# Antibody substitutions at a charged helix and its neighbouring loop

This site on a pyridoxamine 5'-phosphate oxidase N-terminal domain-containing protein poses a problem of mixed chemistry. A helix carries alanines and serines among charges of both signs, and the following loop places lysine and aspartate beside tryptophan, leucine and prolines. An antibody Fv must cover nonpolar surface while leaving nearby charges paired or exposed to water.

Target sequence: MPAGHRDTQGWPLSPEIEKFLAADGQGILTTLRPDGTLHSVPVSFTWDSEARLARVMTVGMSKKARNLVQAPGGRVSLCQRDNISSWVTLEGTGTVHDDAERLADGSRRYSERYGKDWLNPPNPVVIEIAVDRVMSRNV

Starting Fv: VH: QVQLVQSGAEVKKPGASVKVSCKASGYKFTTAIMHWVRQAPGQGLEWMGRIYAIDGFTKYAPRLQDRVTMTRDTSTSTVYMELSSLRSEDTAVYYCARWSVLNDEYWGQGTTVTVSS VL: DVVMTQSPLSLPVTLGQPASISCKSSQSLESDEGYNGLNWFQQRPGQSPRRLIYWGSYRDSGVPDRFSGSGSGTDFTLKISRVEAEDVGVYYCMQRYHFPYTFGQGTRLEIK

The two are predicted to dock like this:
Amino acid sequence: MPAGHRDTQGWPLSPEIEKFLAADGQGILTTLRPDGTLHSVPVSFTWDSEARLARVMTVGMSKKARNLVQAPGGRVSLCQRDNISSWVTLEGTGTVHDDAERLADGSRRYSERYGKDWLNPPNPVVIEIAVDRVMSRNV
Amino acid sequence: QVQLVQSGAEVKKPGASVKVSCKASGYKFTTAIMHWVRQAPGQGLEWMGRIYAIDGFTKYAPRLQDRVTMTRDTSTSTVYMELSSLRSEDTAVYYCARWSVLNDEYWGQGTTVTVSS
Amino acid sequence: DVVMTQSPLSLPVTLGQPASISCKSSQSLESDEGYNGLNWFQQRPGQSPRRLIYWGSYRDSGVPDRFSGSGSGTDFTLKISRVEAEDVGVYYCMQRYHFPYTFGQGTRLEIK
């Protein structure tokens, strides 16, 4: 068994994890550049428990979006922590979409989580992360 | 072509309620975010709230939150705004506005609501 | 509530001359991603409002290029490089970053 901390969670996720992901907070999204190096940036995101989807509202020209366009179906990691010792990591497959229906759904979910409407810039996209692994600690 | 057609003018007494409709056509209704804005005679604009057509999720201006209700009917592509416990200061033109997530914007023609005793 | 303060409130302009309208917000309108939640609207006499500028500086489709928006954070400006007769009306700034969304008082543009 590889070394490291693994607090892999089964499905459905616990109420505590769902509450953590619903509260105000940002995650660090890691995507892979074309040259195989990592790109990590803070993002706002929403968690859709029924669909097992995380959504990131952004622009098509952002590096995180372009990394996924250039490697369709690429693996991503999205980790949210509090300011103490609690964290949840969502891992899965990322895809990028710009159709009006997905943008409306993502914008609506953003508004619910963050209590303000997302300011959609020119050329908006939504990154959808089909989550297949969840890890957590102290949640 | 996108159109927002509002219901006709209303005259109400203080304490009554009014329900204004806004029927959308020429665009996929579920992609809309529908806003209501009112304008008292000779006055500026006041945002009242908005509703996501996709699932009916609302946010209201706090000053109106206890008196306003917004709903939508996807089968008729119609949004409704109901304002209760009317006062004379609610006399205004009421506009619906569609703000698309693709940044298109359309406005209804306005509905005059007059509240007088 | 975020207070939006426009100046001037009355703006008489000679045809062909420039016009400038200021809008100041009591709180920053800039998102974490650097976009400003500030729109400009024109309301011609007897008509519904029409958006001219969104996100501080983006011109809406069909809006003449003599209209431009600038500014960021708390200070925004709408400029008309050469006023035409059809520009008569009331101009409003609106913020849509903080709930509730709020408008400025309006600036009435008239031809001298």
């Amino acid at each position: 068994m590889p070394a490291g901390h693994r607090d892999t969670q089964g499905w459905p996720l616990s109420p505590e994890i769902e509450k953590f992901l619903a509260a105000d907070g940002q995650g660090i999204l890691t995507t892979l550049r074309p040259d195989g190096t990592l790109h990590s940036v803070p993002v706002s995101f929403t968690w859709d428990s029924e669909a097992r989807l995380a959504r990131v509202m952004t622009v098509g020209m952002s590096k995180k979006a372009r990394n996924l366009v250039q490697a369709p179906g690429g693996r991503v990691s999205l980790c949210q922590r509090d300011n103490i010792s609690s964290w949840v990591t969502l891992e899965g497959t990322g895809t990028v979409h710009d159709d009006a229906e997905r943008l409306a759904d993502g914008s609506r979910r953003y508004s619910e989580r963050y209590g303000k409407d997302w300011l959609n810039p020119p050329n908006p996209v939504v990154i959808e992360i089909a989550v297949d692994r969840v890890m957590s600690r102290n949640v | 072509q996108v159109q927002l057609v509002q219901s006709g003018a209303e005259v109400k007494k203080p304490g009554a309620s009014v329900k204004v409709s806004c029927k959308a056509s020429g665009y996929k209704f579920t992609t809309a975010i529908m806003h209501w804005v009112r304008q008292a005679p000779g006055q500026g604009l006041e945002w009242m709230g908005r509703i996501y057509a996709i699932d009916g999720f609302t946010k209201y201006a706090p000053r109106l939150q206890d008196r306003v209700t917004m709903t939508r009917d996807t089968s008729t592509s119609t949004v409704y705004m109901e304002l209760s416990s009317l006062r004379s200061e609610d006399t205004a033109v009421y506009y619906c506005a569609r703000w698309s997530v693709l940044n298109d914007e359309y406005w209804g023609q306005g509905t005059t609501v007059t509240v007088s005793s | 509530d975020v207070v939006m303060t426009q100046s001037p409130l009355s703006l008489p302009v000679t045809l062909g001359q420039p016009a400038s309208i200021s809008c100041k917000s009591s709180q920053s309108l800039e998102s974490d991603e650097g976009y400003n939640g500030l729109n400009w609207f024109q309301q011609r006499p007897g008509q519904s409002p029409r958006r001219l500028i969104y996100w501080g500086s983006y011109r809406d489709s069909g809006v003449p290029d003599r209209f431009s928006g600038s500014g960021s954070g708390t200070d925004f400006t709408l400029k008309i490089s050469r006023v035409e007769a059809e520009d008569v009306g009331v101009y409003y700034c609106m913020q849509r970053y903080h709930f509730p969304y709020t408008f400025g008082q309006g600036t009435r543009l008239e031809i001298k």

All structures and outcomes here come from a structural model, so they are plausible predictions that no experiment has checked. HC and LC mark the antibody's heavy and light chains, each numbered sequentially. Every candidate is built from and compared with the reference, the best design so far.

## LC Y101R

Arginine replaces LC Y101 in CDR-L3, and predicted binding is reduced. The tyrosine's hydrogen bond to target D117 becomes a salt bridge, but HC Y52 loses its hydrogen bonds to target S107 and D117. That disturbance may outweigh both the charge pairing and the loop contacts gained elsewhere.

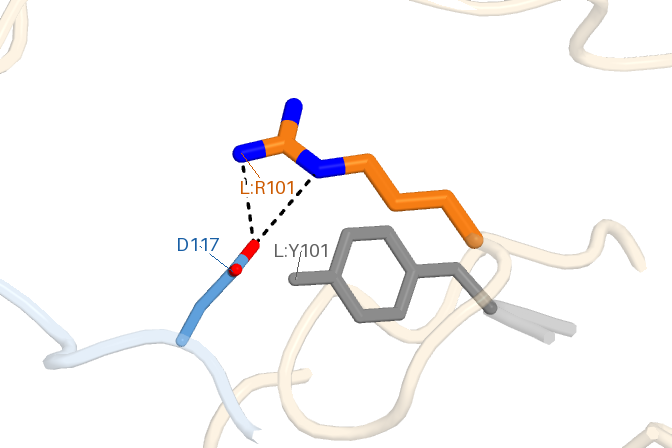
LC Y101R beside target D117, with the old side chain gray, the new one orange and the target blue. Here and below, any dashes link polar atoms that lie close in one sampled model; some don't hold up in repeat predictions, and the text doesn't count them.

## LC Y101V

Valine at the same position also underperforms in silico. It makes no lasting target contact, and although LC R96 pairs with target D117, HC Y52 loses the same bonds as before. Tyrosine's reach and neutral hydroxyl seem to suit this polar cluster. The starting Fv remains the reference.

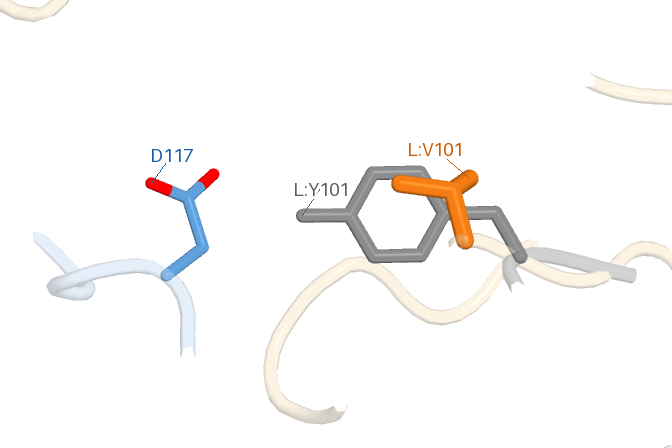
LC Y101V with target D117.

## HC V101D

With HC V101D in CDR-H3, the modelled interaction gets much weaker. Valine rests against target L103 and A104 while its backbone hydrogen-bonds to target N120. The candidate cannot be placed reliably, so its contacts are unknown, but burying a carboxylate against nonpolar side chains is a likely penalty.

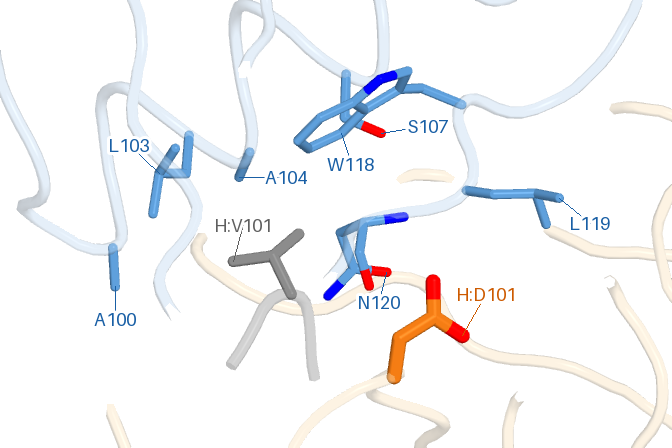
HC V101D laid onto the reference pose, among target residues including L103, A104 and N120.

## HC Y52I

The CDR-H2 substitution HC Y52I is predicted to bind far worse. Tyrosine lies along target S107 and R108 and hydrogen-bonds to target S107 and D117, whereas isoleucine keeps only the R108 contact. HC R50 also loses its bond to target S111, and HC I54 leaves target D105. A shorter, branched side chain probably cannot span this helix face.

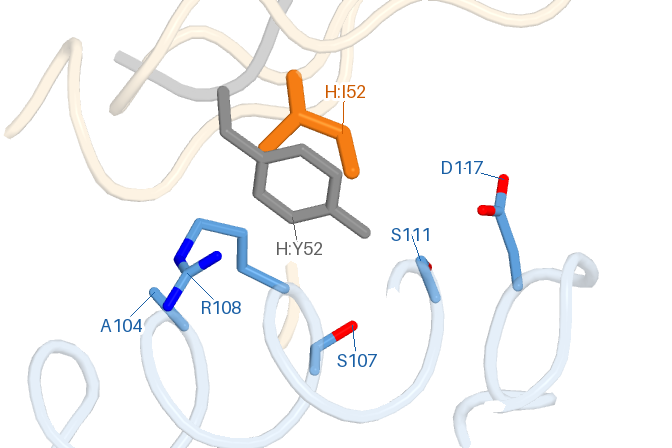
HC Y52I with target S107, R108, S111 and D117.

## LC Y97I

Predicted binding is improved by LC Y97I in CDR-L3, and this candidate becomes the reference. Tyrosine only grazes target K116 and L119, and isoleucine just brushes the latter. Elsewhere, LC D32 gains a salt bridge to target K116, while HC Y52 loses its bond to target D117. The benefit may be indirect, with removal of the ring letting the charges meet.

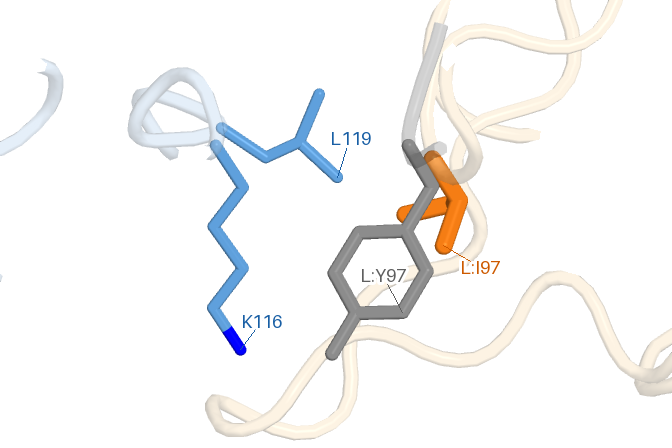
LC Y97I near target K116 and L119.

## HC Y52F

HC Y52F outperforms the reference in silico and is carried forward. Removing the hydroxyl ends the hydrogen bond to target S107, but the ring now covers target S111 as well as S107 and R108. HC R50 gives up its bond to target S111. Together with the isoleucine result, this suggests that the flat ring matters more than the hydroxyl.

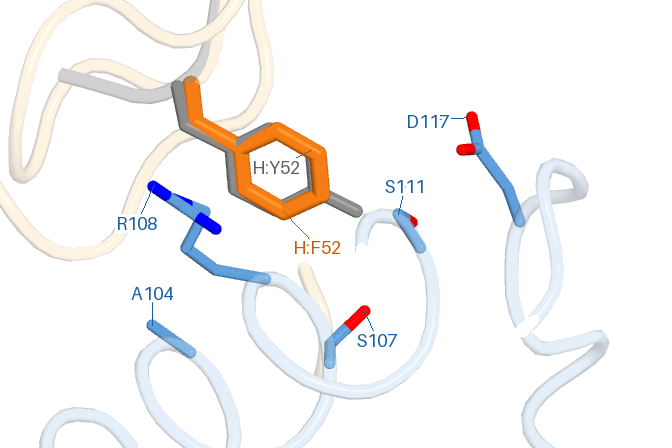
HC Y52F with target S107, R108, S111 and D117.

## HC T31W

The CDR-H1 candidate HC T31W is inferior by the score. Tryptophan contacts target A100 and E101, just as threonine does. Despite new LC contacts elsewhere, HC K28 loses its salt bridge to target E101 and HC I54 leaves target D105. The added bulk may shift the antibody on the helix.

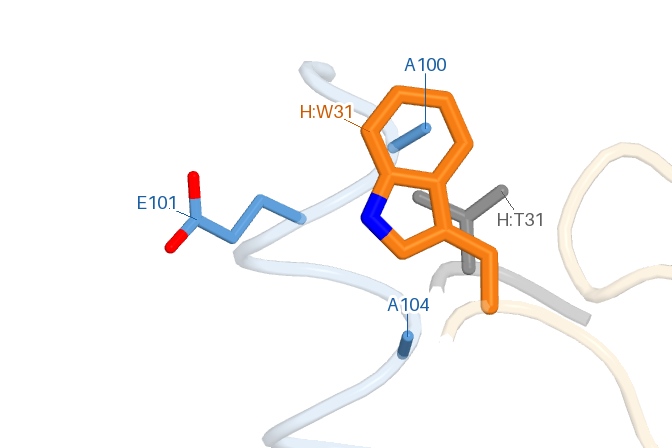
HC T31W beside target A100, E101 and A104.

## LC E33L

Predicted binding is essentially unchanged by LC E33L in CDR-L1, which is not kept. Glutamate skims target M57, T58 and W118, while leucine settles against target W118 and P121. The contacts do not explain why this extra nonpolar packing brings no benefit.

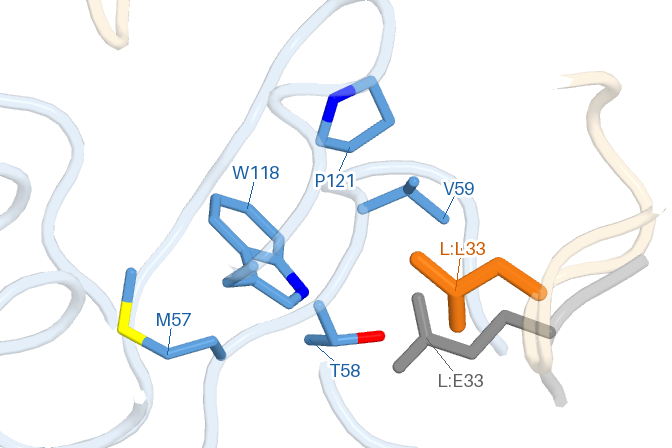
LC E33L among target M57, T58, V59, W118 and P121.

## LC Y58R

LC Y58R in CDR-L2 performs about as well as the reference in silico and is not adopted. The tyrosine ring lies against target P122, which arginine hardly reaches. That ring contact therefore appears to contribute little.

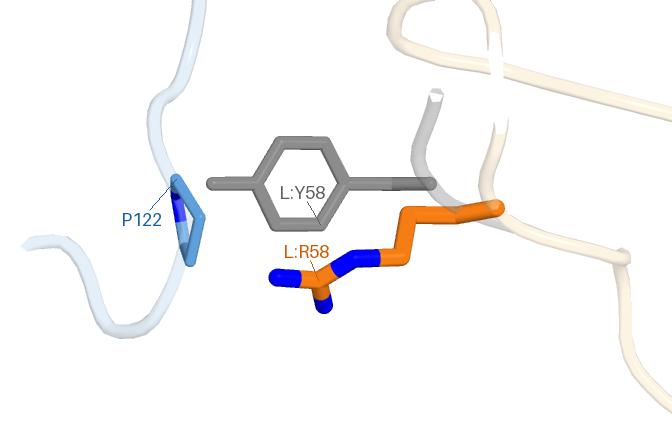
LC Y58R next to target P122.

## HC R50Q and HC N103S

Combining HC R50Q in CDR-H2 with HC N103S in CDR-H3 greatly reduces predicted binding. Glutamine offers target D117 a hydrogen bond in place of a salt bridge, and serine loses asparagine's hydrogen bonds to the backbone of target N120 and P121. New LC contacts with target D117 apparently do not compensate. Either substitution, or both, could be responsible.

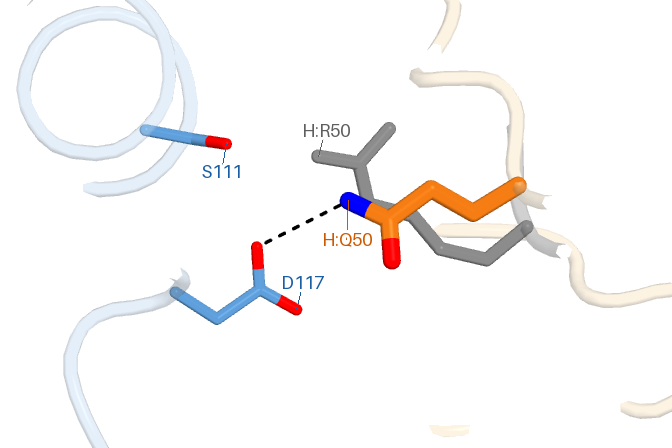
HC R50Q with target S111 and D117.

## HC W99E and HC L102F

The modelled interaction gets stronger with HC W99E and HC L102F in CDR-H3, and both enter the reference. Leucine contacts only target A100, whereas phenylalanine also reaches target L103 and P124. HC W99 has no persistent target contact, and its replacement only grazes target N120. Nearby, HC V101 gains target A100, LC S31 meets target L119, and LC R96 bonds to the backbone of target W118. Fuller nonpolar coverage is a plausible cause, but neither substitution is tested alone.

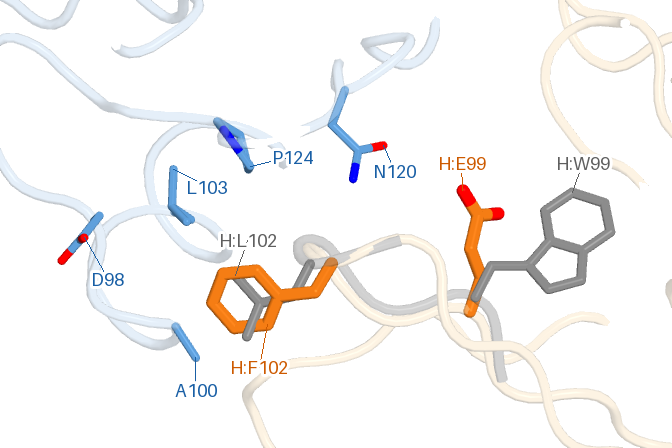
HC L102F and HC W99E with target D98, A100, L103, N120 and P124.

## LC E33W and LC Y101M

The candidate carrying LC E33W and LC Y101M is predicted to bind worse. Tryptophan turns a glancing contact with target W118 into packing, but methionine loses tyrosine's hydrogen bond to target D117. Backbone hydrogen bonds linking HC V101 to target N120 and LC R96 to target W118 also disappear. A cost at LC 101 would fit the earlier substitutions there, though the two effects cannot be separated.

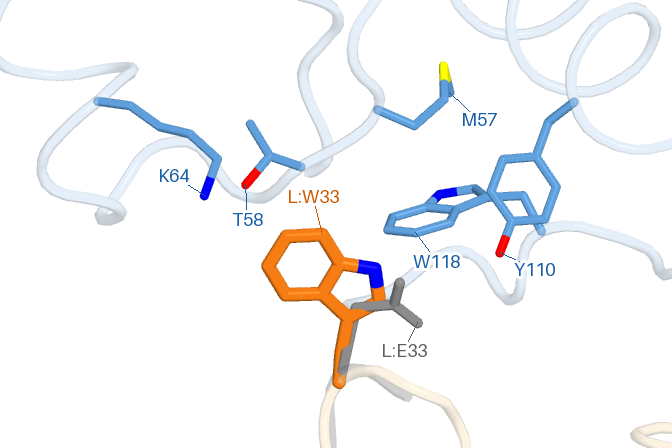
LC E33W among target M57, T58, K64, Y110 and W118.

## HC F57E

HC F57E in CDR-H2 is about level by the score, so phenylalanine stays. Its ring spans target R108, S111 and E112, while glutamate contacts only the arginine. Gains elsewhere, including a restored bond from HC R50 to target S111, may offset the lost coverage.

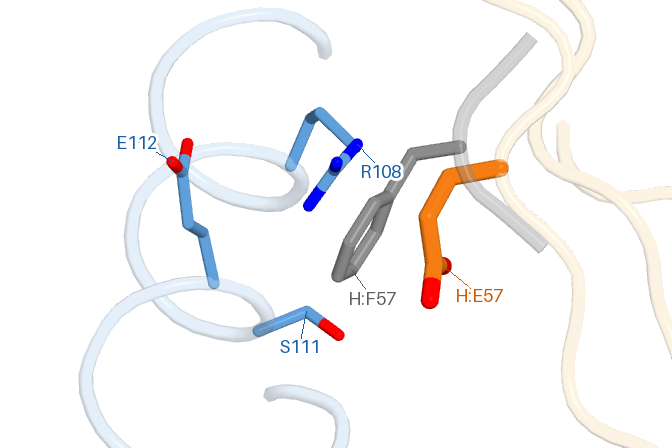
HC F57E beside target R108, S111 and E112.

## HC R50K and LC D32E

HC R50K paired with LC D32E underperforms by a wide margin in silico and is set aside. Lysine keeps the salt bridge to target D117, but glutamate loses aspartate's bridge to target K116 and only brushes target Q26 and S44. HC F57 and HC F102 also lose some packing. Since both charges are conserved, side-chain geometry is the likely issue, though each substitution's share is unknown.

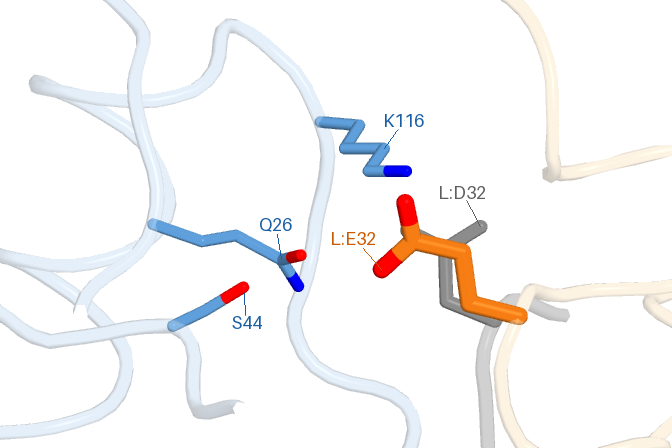
LC D32E with target Q26, S44 and K116.

## The resulting design and what the site favors

The best design carries LC Y97I, HC Y52F, HC W99E and HC L102F. It is predicted to bind far better than the starting Fv, with a confidently modelled interface.

Final Fv: VH: QVQLVQSGAEVKKPGASVKVSCKASGYKFTTAIMHWVRQAPGQGLEWMGRIFAIDGFTKYAPRLQDRVTMTRDTSTSTVYMELSSLRSEDTAVYYCARESVFNDEYWGQGTTVTVSS VL: DVVMTQSPLSLPVTLGQPASISCKSSQSLESDEGYNGLNWFQQRPGQSPRRLIYWGSYRDSGVPDRFSGSGSGTDFTLKISRVEAEDVGVYYCMQRIHFPYTFGQGTRLEIK

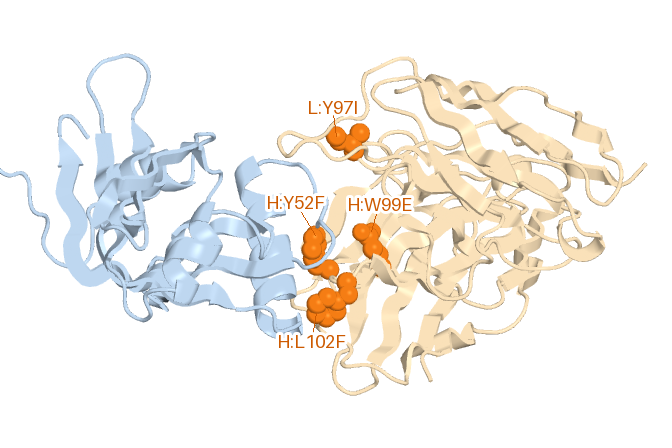
The final complex, with the target pale blue, the antibody pale orange and the substituted side chains as orange spheres.

Along the helix, the predictions favor an aromatic ring at HC 52, preferably phenylalanine, over target S107, R108 and S111. They also favor nonpolar valine at HC 101 against target A100, L103 and A104. HC F102, supported only in combination with HC E99, extends that cover to target P124.

Along the loop, they favor precisely placed polar partners: LC Y101 and HC R50 for target D117, LC D32 for target K116, and HC N103 for the target backbone at N120. Evidence for the last three comes from paired substitutions. Isoleucine is preferred to tyrosine at LC 97, beside target L119.

LC 33, LC 58 and HC 57 each tolerate the single substitution tried, without predicted gain. The predictions argue against a carboxylate at HC 101, a bulky ring at HC 31, losing the ring at HC 52 or replacing LC Y101, and against assuming that side chains of equal charge are interchangeable.